The target is a chalcone isomerase domain-containing protein from Chryseobacterium, and the chain shown may be one domain of it. The binder is a minibinder of 74 residues. Structures and outcomes alike are computed, not measured: a model generates each interface, and the effect on binding is predicted by scoring it.

Target sequence: MKNVFMLALIFCASFCFAQKEDLKKTIKEESIGGSLDFTKTIEEKYSSAPFIRFGDILYNKKDFAILFWGAKVKHLGIESLDEAIKLWEEIHKKKLTKSENKALKTGFETKFE

Starting design: QSAYFEVGNFSIEILLAAAADDDSDPETRLLLIKQFVETWKKQGGTEAQKEKFVRLMQRNDPNAREKVEAFLNQ

Computed backbone of the complex, before any changes:
Amino acid sequence: MKNVFMLALIFCASFCFAQKEDLKKTIKEESIGGSLDFTKTIEEKYSSAPFIRFGDILYNKKDFAILFWGAKVKHLGIESLDEAIKLWEEIHKKKLTKSENKALKTGFETKFE
Amino acid sequence: QSAYFEVGNFSIEILLAAAADDDSDPETRLLLIKQFVETWKKQGGTEAQKEKFVRLMQRNDPNAREKVEAFLNQ
Repeated sequence: MKNVFMLALIFCASFCFAQKEDLKKTIKEESIGGSLDFTKTIEEKYSSAPFIRFGDILYNKKDFAILFWGAKVKHLGIESLDEAIKLWEEIHKKKLTKSENKALKTGFETKFE
Repeated sequence: QSAYFEVGNFSIEILLAAAADDDSDPETRLLLIKQFVETWKKQGGTEAQKEKFVRLMQRNDPNAREKVEAFLNQ
């Protein structure tokens, strides 16, 4: 139930995350169908709602999942928005739309306290 | 600056602001029309607000008025 998160924490406590290229490899492996794919989580949590408001902007659920991804890769150590954009587009083999870019930027640049 | 996220019970004003965003994809625009009509009916919105919403949505959807009227008749 919660043991997957506890196991992830134990691995993080045992070693520092590896070099920048190992971080990107991990993100690539986990972003579609893995622990960094928030599509299902957002759809399940907000199943009856078409929009989520964050700040002064309404996001559809697909874009809100991208917002979460942006926040998470920032937290994991991706250093710049340009790197996050490039990485996302490599993973998904498509260019971000304007709304997707706005969502990624918002997630990456928001300081969560 | 404090970030909040919330679902449901949006104001007519935030929905008008979302309509002004012309980089929405077509699926998002249709959901926005439905959400606007539901909120506008529930909150007793003005004809001016409805006309503003239609004008904003027509920039990317020439059939926006038809869609708004269809949802109003449901």

The starting design places an N-terminal loop and two helices against the target. In the loop, binder Phe5 rests on target Tyr46, Ile52, Phe54 and Phe64, while Val7 touches Tyr46, Ala49 and Ile52. Between them, Glu6 pairs with target Arg53 twice over, through a backbone hydrogen bond and a salt bridge. Phe10 covers target Phe51 and Leu58. On the first helix, Ile14 meets Arg53, Asp56 and Leu58, Ala18 sits on Leu58, and Asp21 forms a salt bridge with Lys102. Asp23, in the loop that follows, lies against Lys98. The second helix brings Thr28, Leu31, Leu32 and Gln35 to target Phe51. Each trial below makes one replacement in the working design, the best found up to that point.

Trial 1 tests Ala17Lys, on the first helix. The replacement is predicted to be harmless, with no real change in binding. Ala17 has no steady contact with the target, and Lys17 only grazes Asp56 and Ile57. A long, charged side chain is probably tolerated here because it can stay largely in solvent. The working design remains the starting one.

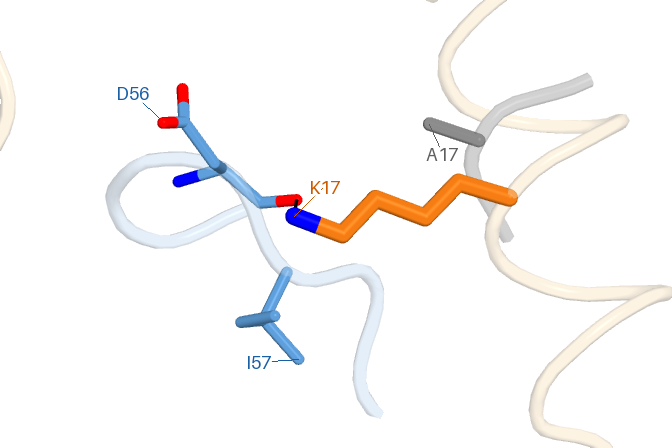
Ala17Lys, with the old side chain in gray, the new one in orange and target residues Asp56 and Ile57 in blue. Dashes in these pictures mark polar contacts in a single prediction; the text counts only contacts that most of the models share.

Trial 2 tests Val7Thr, in the N-terminal loop. It is predicted to be strongly helpful, and the working design now carries Thr7. Val7 touches target Tyr46, Ala49 and Ile52; Thr7 keeps the first two and gives up Ile52. The contact list therefore does not account for the gain. The two side chains are close in size, so the likelier cause is the polarity that threonine's hydroxyl brings.

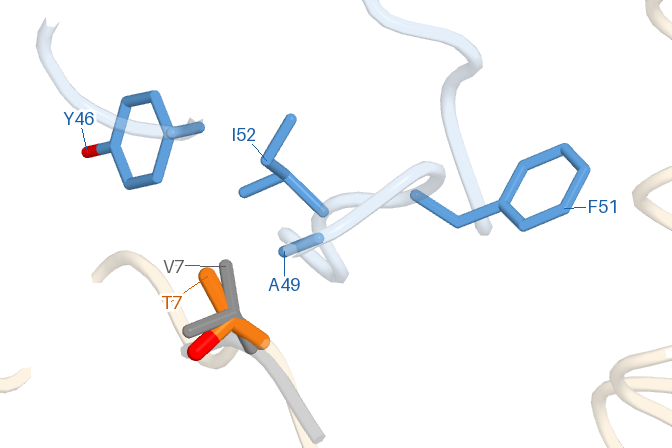
Val7Thr beside target residues Tyr46, Ala49, Phe51 and Ile52.

Trial 3 turns to the first helix with Ile14Gln, which is predicted to be severely harmful. In the working design Ile14 packs against target Arg53, Asp56 and Ile57. Gln14 loses all three and reaches only Leu58, which the neighboring Leu15 also comes to touch. A polar amide is presumably a poor substitute for a greasy side chain on this partly hydrophobic patch. The working design keeps Ile14.

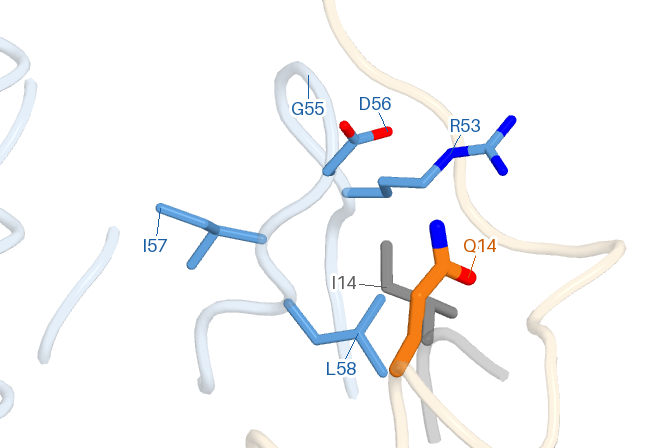
Ile14Gln beside target residues Arg53, Gly55, Asp56, Ile57 and Leu58.

In trial 4 the replacement is Glu6Asn, and it is predicted to be harmful, though less so than the glutamine at position 14. Glu6 holds target Arg53 by a backbone hydrogen bond, by packing and by a salt bridge. Asn6 retains the first two but, being neutral, cannot form the third. Losing that charge pairing is the probable cost, and new contacts elsewhere, such as Tyr4 on Phe112, do not make up for it. Glu6 stays.

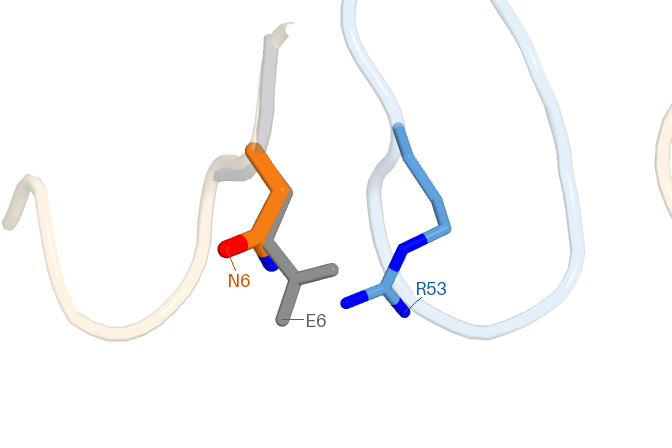
Glu6Asn beside target residue Arg53.

Trial 5 makes the replacement Asn73Ala, next to the binder's C-terminus. It is predicted to be harmless, leaving binding essentially where it was. Neither side chain has a steady contact with the target, which fits a position that takes no direct part in the interface. The working design is unchanged.

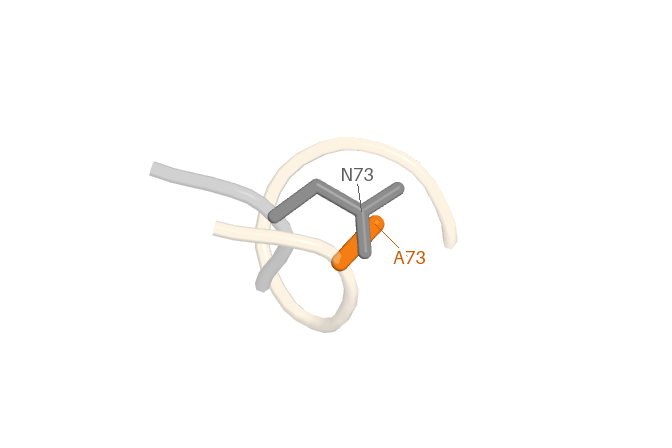
Asn73Ala, where no target residue is close enough to be drawn.

Trial 6 returns to the N-terminal loop with Phe5Asn, predicted to be severely harmful. Phe5 nestles among four aromatic residues of the target: Phe54, Phe64, Phe68 and Phe112. For Asn5 the model finds no placement it can trust, so its contacts cannot be read. A small polar side chain probably has little to offer such an aromatic cluster. The working design retains Phe5.

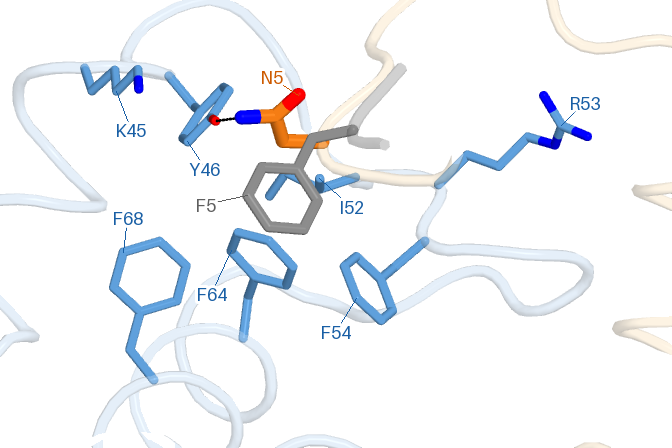
Phe5Asn beside target residues Lys45, Tyr46, Ile52, Arg53, Phe54, Phe64 and Phe68.

Trial 7 makes one of the smallest possible changes, Ala18Gly on the first helix, yet it is predicted to be severely harmful. Ala18 packs on target Leu58, and Gly18 hardly reaches it. Nearby, Ile14 loses Asp56 and Ile57. Glycine is known to make helices more flexible, which may be why the damage extends beyond one methyl group. Ala18 is kept.

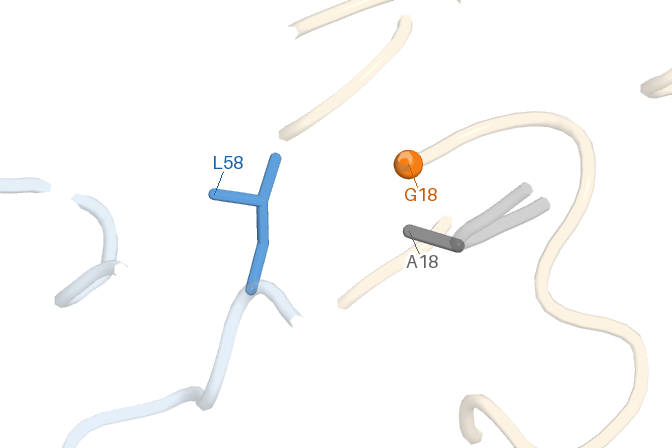
Ala18Gly beside target residue Leu58.

Trial 8 replaces the same isoleucine as trial 3, this time by Ile14Leu. It is predicted to be helpful, a plain gain rather than a large one, and the working design now carries Leu14 as well as Thr7. Leu14 still packs on target Arg53 and Ile57, but exchanges Asp56 for Leu58. Trading a charged neighbor for a hydrophobic one is a plausible reason for the improvement.

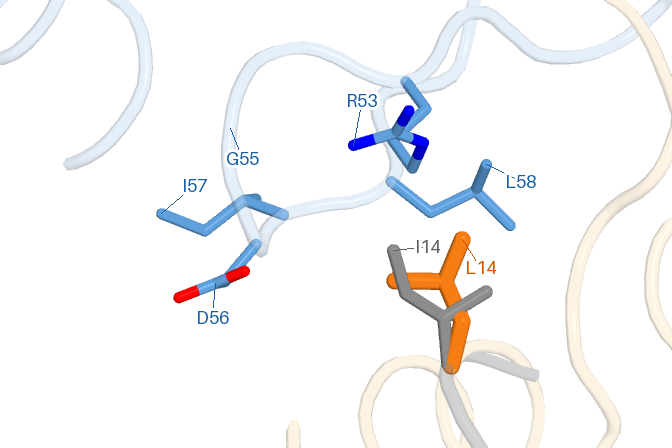
Ile14Leu beside target residues Arg53, Gly55, Asp56, Ile57 and Leu58.

Trial 9 tries Phe5Ile, which is predicted to be harmful. Phe5 now touches target Ile52, Phe54, Phe64, Phe68 and Phe112. Ile5 keeps Phe54 and Phe64 and picks up Tyr46, but lets go of the other three. The side chain is still hydrophobic, so the loss probably reflects its smaller reach and missing aromatic ring. Phe5 remains in place.

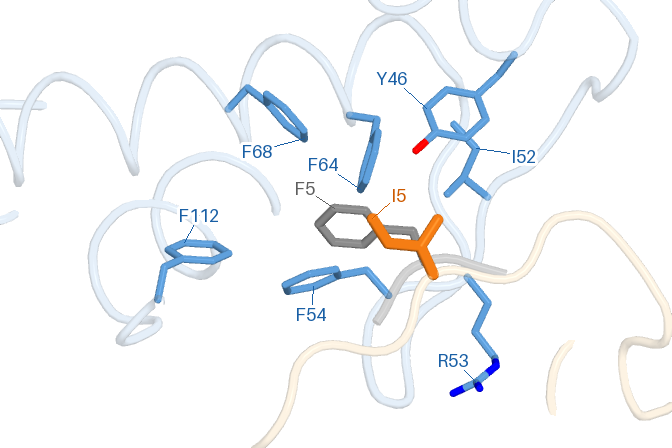
Phe5Ile beside target residues Tyr46, Ile52, Arg53, Phe54, Phe64, Phe68 and Phe112.

Trial 10 introduces Ala3Pro near the start of the loop, and the replacement is predicted to be harmless, with binding about the same. In the starting design Ala3 leans on target Phe54, but in the working design it has no steady contact, and neither does Pro3. With nothing to lose at the interface, the neutral result is unsurprising. Ala3 stays.

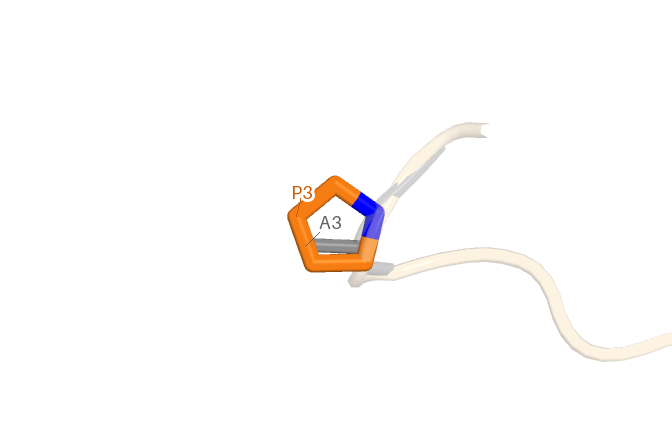
Ala3Pro, where no target residue is close enough to be drawn.

Trial 11 puts valine back at position 7, as Thr7Val, now alongside Leu14. It is predicted to be severely harmful. Val7 regains target Ile52 while holding Tyr46 and Ala49, so its own contacts would suggest the opposite. Elsewhere, Leu14 loses Ile57 and Asp23 loses a hydrogen bond to Thr97. As in trial 2, a preference for polarity here is the simplest inference, though the contacts do not prove it. Thr7 is retained.

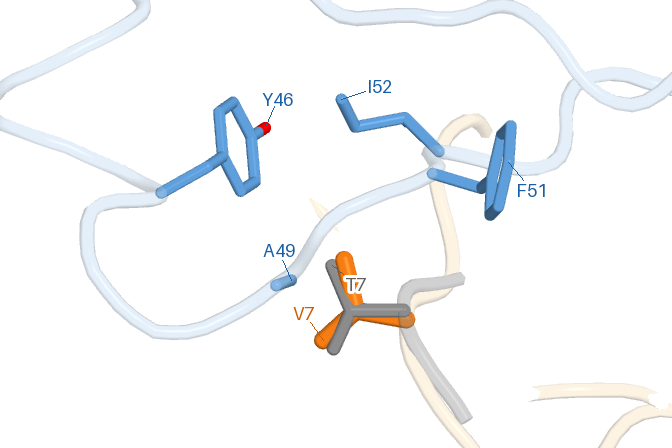
Thr7Val beside target residues Tyr46, Ala49, Phe51 and Ile52.

Trial 12 places an acid near target Arg53 with Leu14Glu, and this is predicted to be severely harmful. Glu14 does form a salt bridge with Arg53 and still packs on Leu58, but it no longer packs on Ile57. Contacts farther off also vanish, among them Ala18 on Leu58 and Leu31 on Pro50. The new charge pairing apparently cannot repay the hydrophobic packing given up. The working design keeps Leu14.

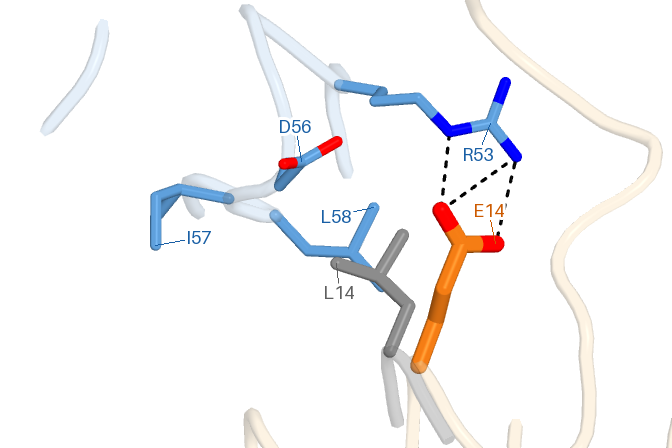
Leu14Glu beside target residues Arg53, Asp56, Ile57 and Leu58.

Trial 13 shortens the side chain at position 5 further, with Phe5Val, predicted to be severely harmful. Val5 touches only target Tyr46 and Phe54, losing Ile52, Phe64, Phe68 and Phe112, and the neighboring Tyr4 drops its contact with Phe54. Valine is probably too small to fill the space that phenylalanine occupies. Phe5 stays.

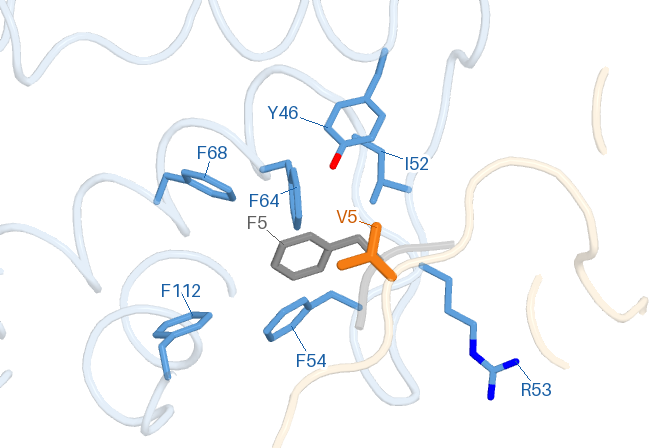
Phe5Val beside target residues Tyr46, Ile52, Arg53, Phe54, Phe64, Phe68 and Phe112.

In trial 14 the same kind of trimming is applied at the end of the loop, as Phe10Val. It, too, is predicted to be severely harmful. Phe10 spans target Phe51, Arg53 and Leu58, whereas Val10 keeps Leu58 alone. Leu14 and Leu15 each gain a contact, without rescuing the design. Lost size is again the likely reason, and Phe10 is kept.

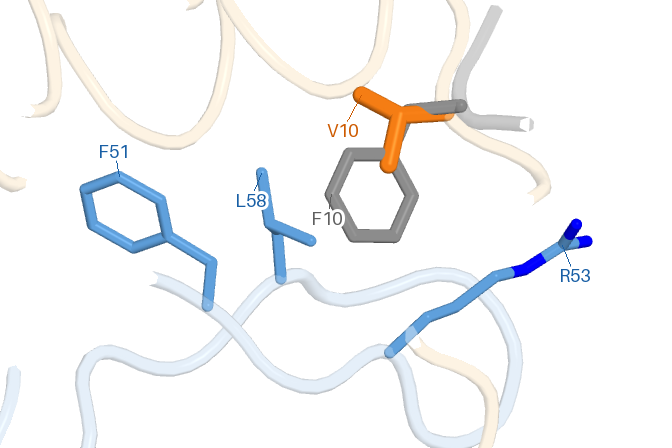
Phe10Val beside target residues Phe51, Arg53 and Leu58.

Trial 15 examines the loop between the helices with Asp23His, predicted to be severely harmful. The side chain of Asp23 hydrogen-bonds to target Thr97 and Ser99 and to the backbone of Lys98 and Ser99. His23 has no steady contact at all. A new hydrogen bond from Thr28 to Asn60 does not compensate. The loss of this polar network probably explains the result, and Asp23 remains.

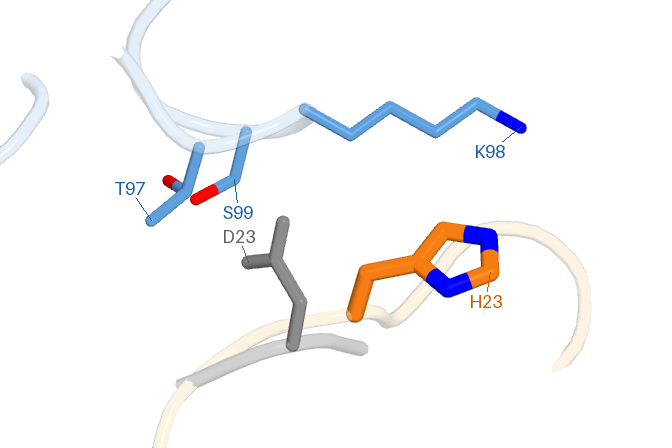
Asp23His beside target residues Thr97, Lys98 and Ser99.

Trial 16 keeps an aromatic ring at position 5 but adds a hydroxyl, as Phe5Tyr. It is predicted to be severely harmful. Tyr5 holds on to target Ile52, Phe54 and Phe64 and gains Tyr46, yet loses Phe68 and Phe112. The added polar group is probably unwelcome in so hydrophobic a setting. Phe5 stays in the working design.

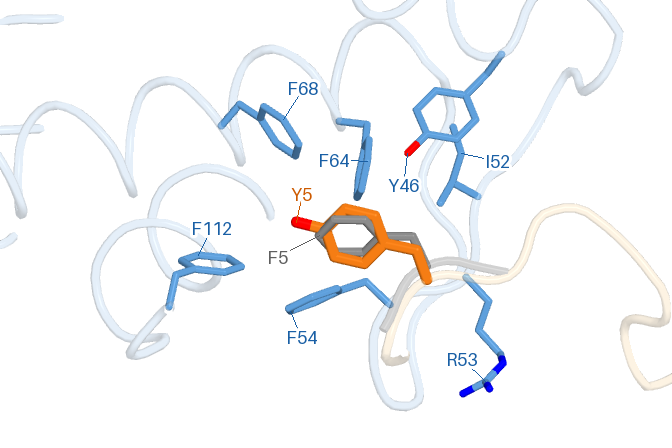
Phe5Tyr beside target residues Tyr46, Ile52, Arg53, Phe54, Phe64, Phe68 and Phe112.

The best design overall is therefore the starting one with Val7Thr + Ile14Leu, and it is predicted to bind far better than the start.

Final design: QSAYFETGNFSIELLLAAAADDDSDPETRLLLIKQFVETWKKQGGTEAQKEKFVRLMQRNDPNAREKVEAFLNQ

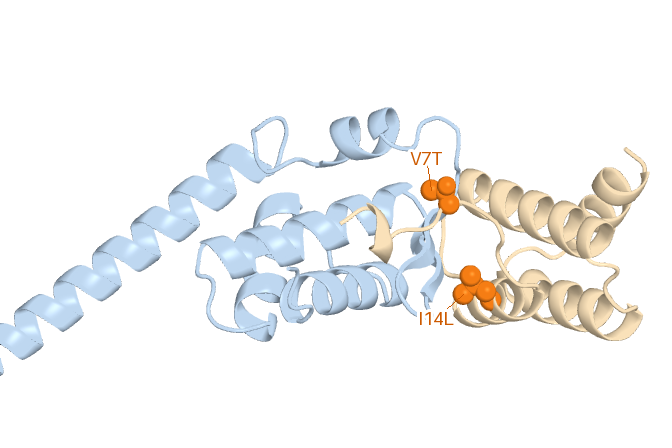
The whole final complex, with the target in pale blue, the binder in pale orange and the side chains that differ from the start as orange spheres.

Taken together, the predictions favor a binder that meets this target's hydrophobic surface with well-sized hydrophobic side chains and its polar edge with matched polar ones. Position 5 wants phenylalanine, facing target Phe54, Phe64, Phe68 and Phe112; asparagine, isoleucine, valine and tyrosine all fare worse there. Position 10 also favors phenylalanine over valine, across Phe51, Arg53 and Leu58. Position 14 wants a hydrophobic side chain, leucine ahead of isoleucine, and neither glutamine nor glutamate serves, even though glutamate reaches Arg53. At position 18, alanine is preferred to glycine beside Leu58. Two acids matter as well: Glu6, for its salt bridge with Arg53, and Asp23, for its hydrogen bonds around Thr97 to Ser99. Threonine is favored over valine at position 7 in both trials that compare them, although the contacts leave the reason open. Positions 3, 17 and 73 tolerate the single replacement tried at each, so they seem to offer freedom rather than gain. What the predictions advise against is trimming the large aromatics, putting polar or charged groups into the hydrophobic patch, and removing the acids that pair with the target's polar groups.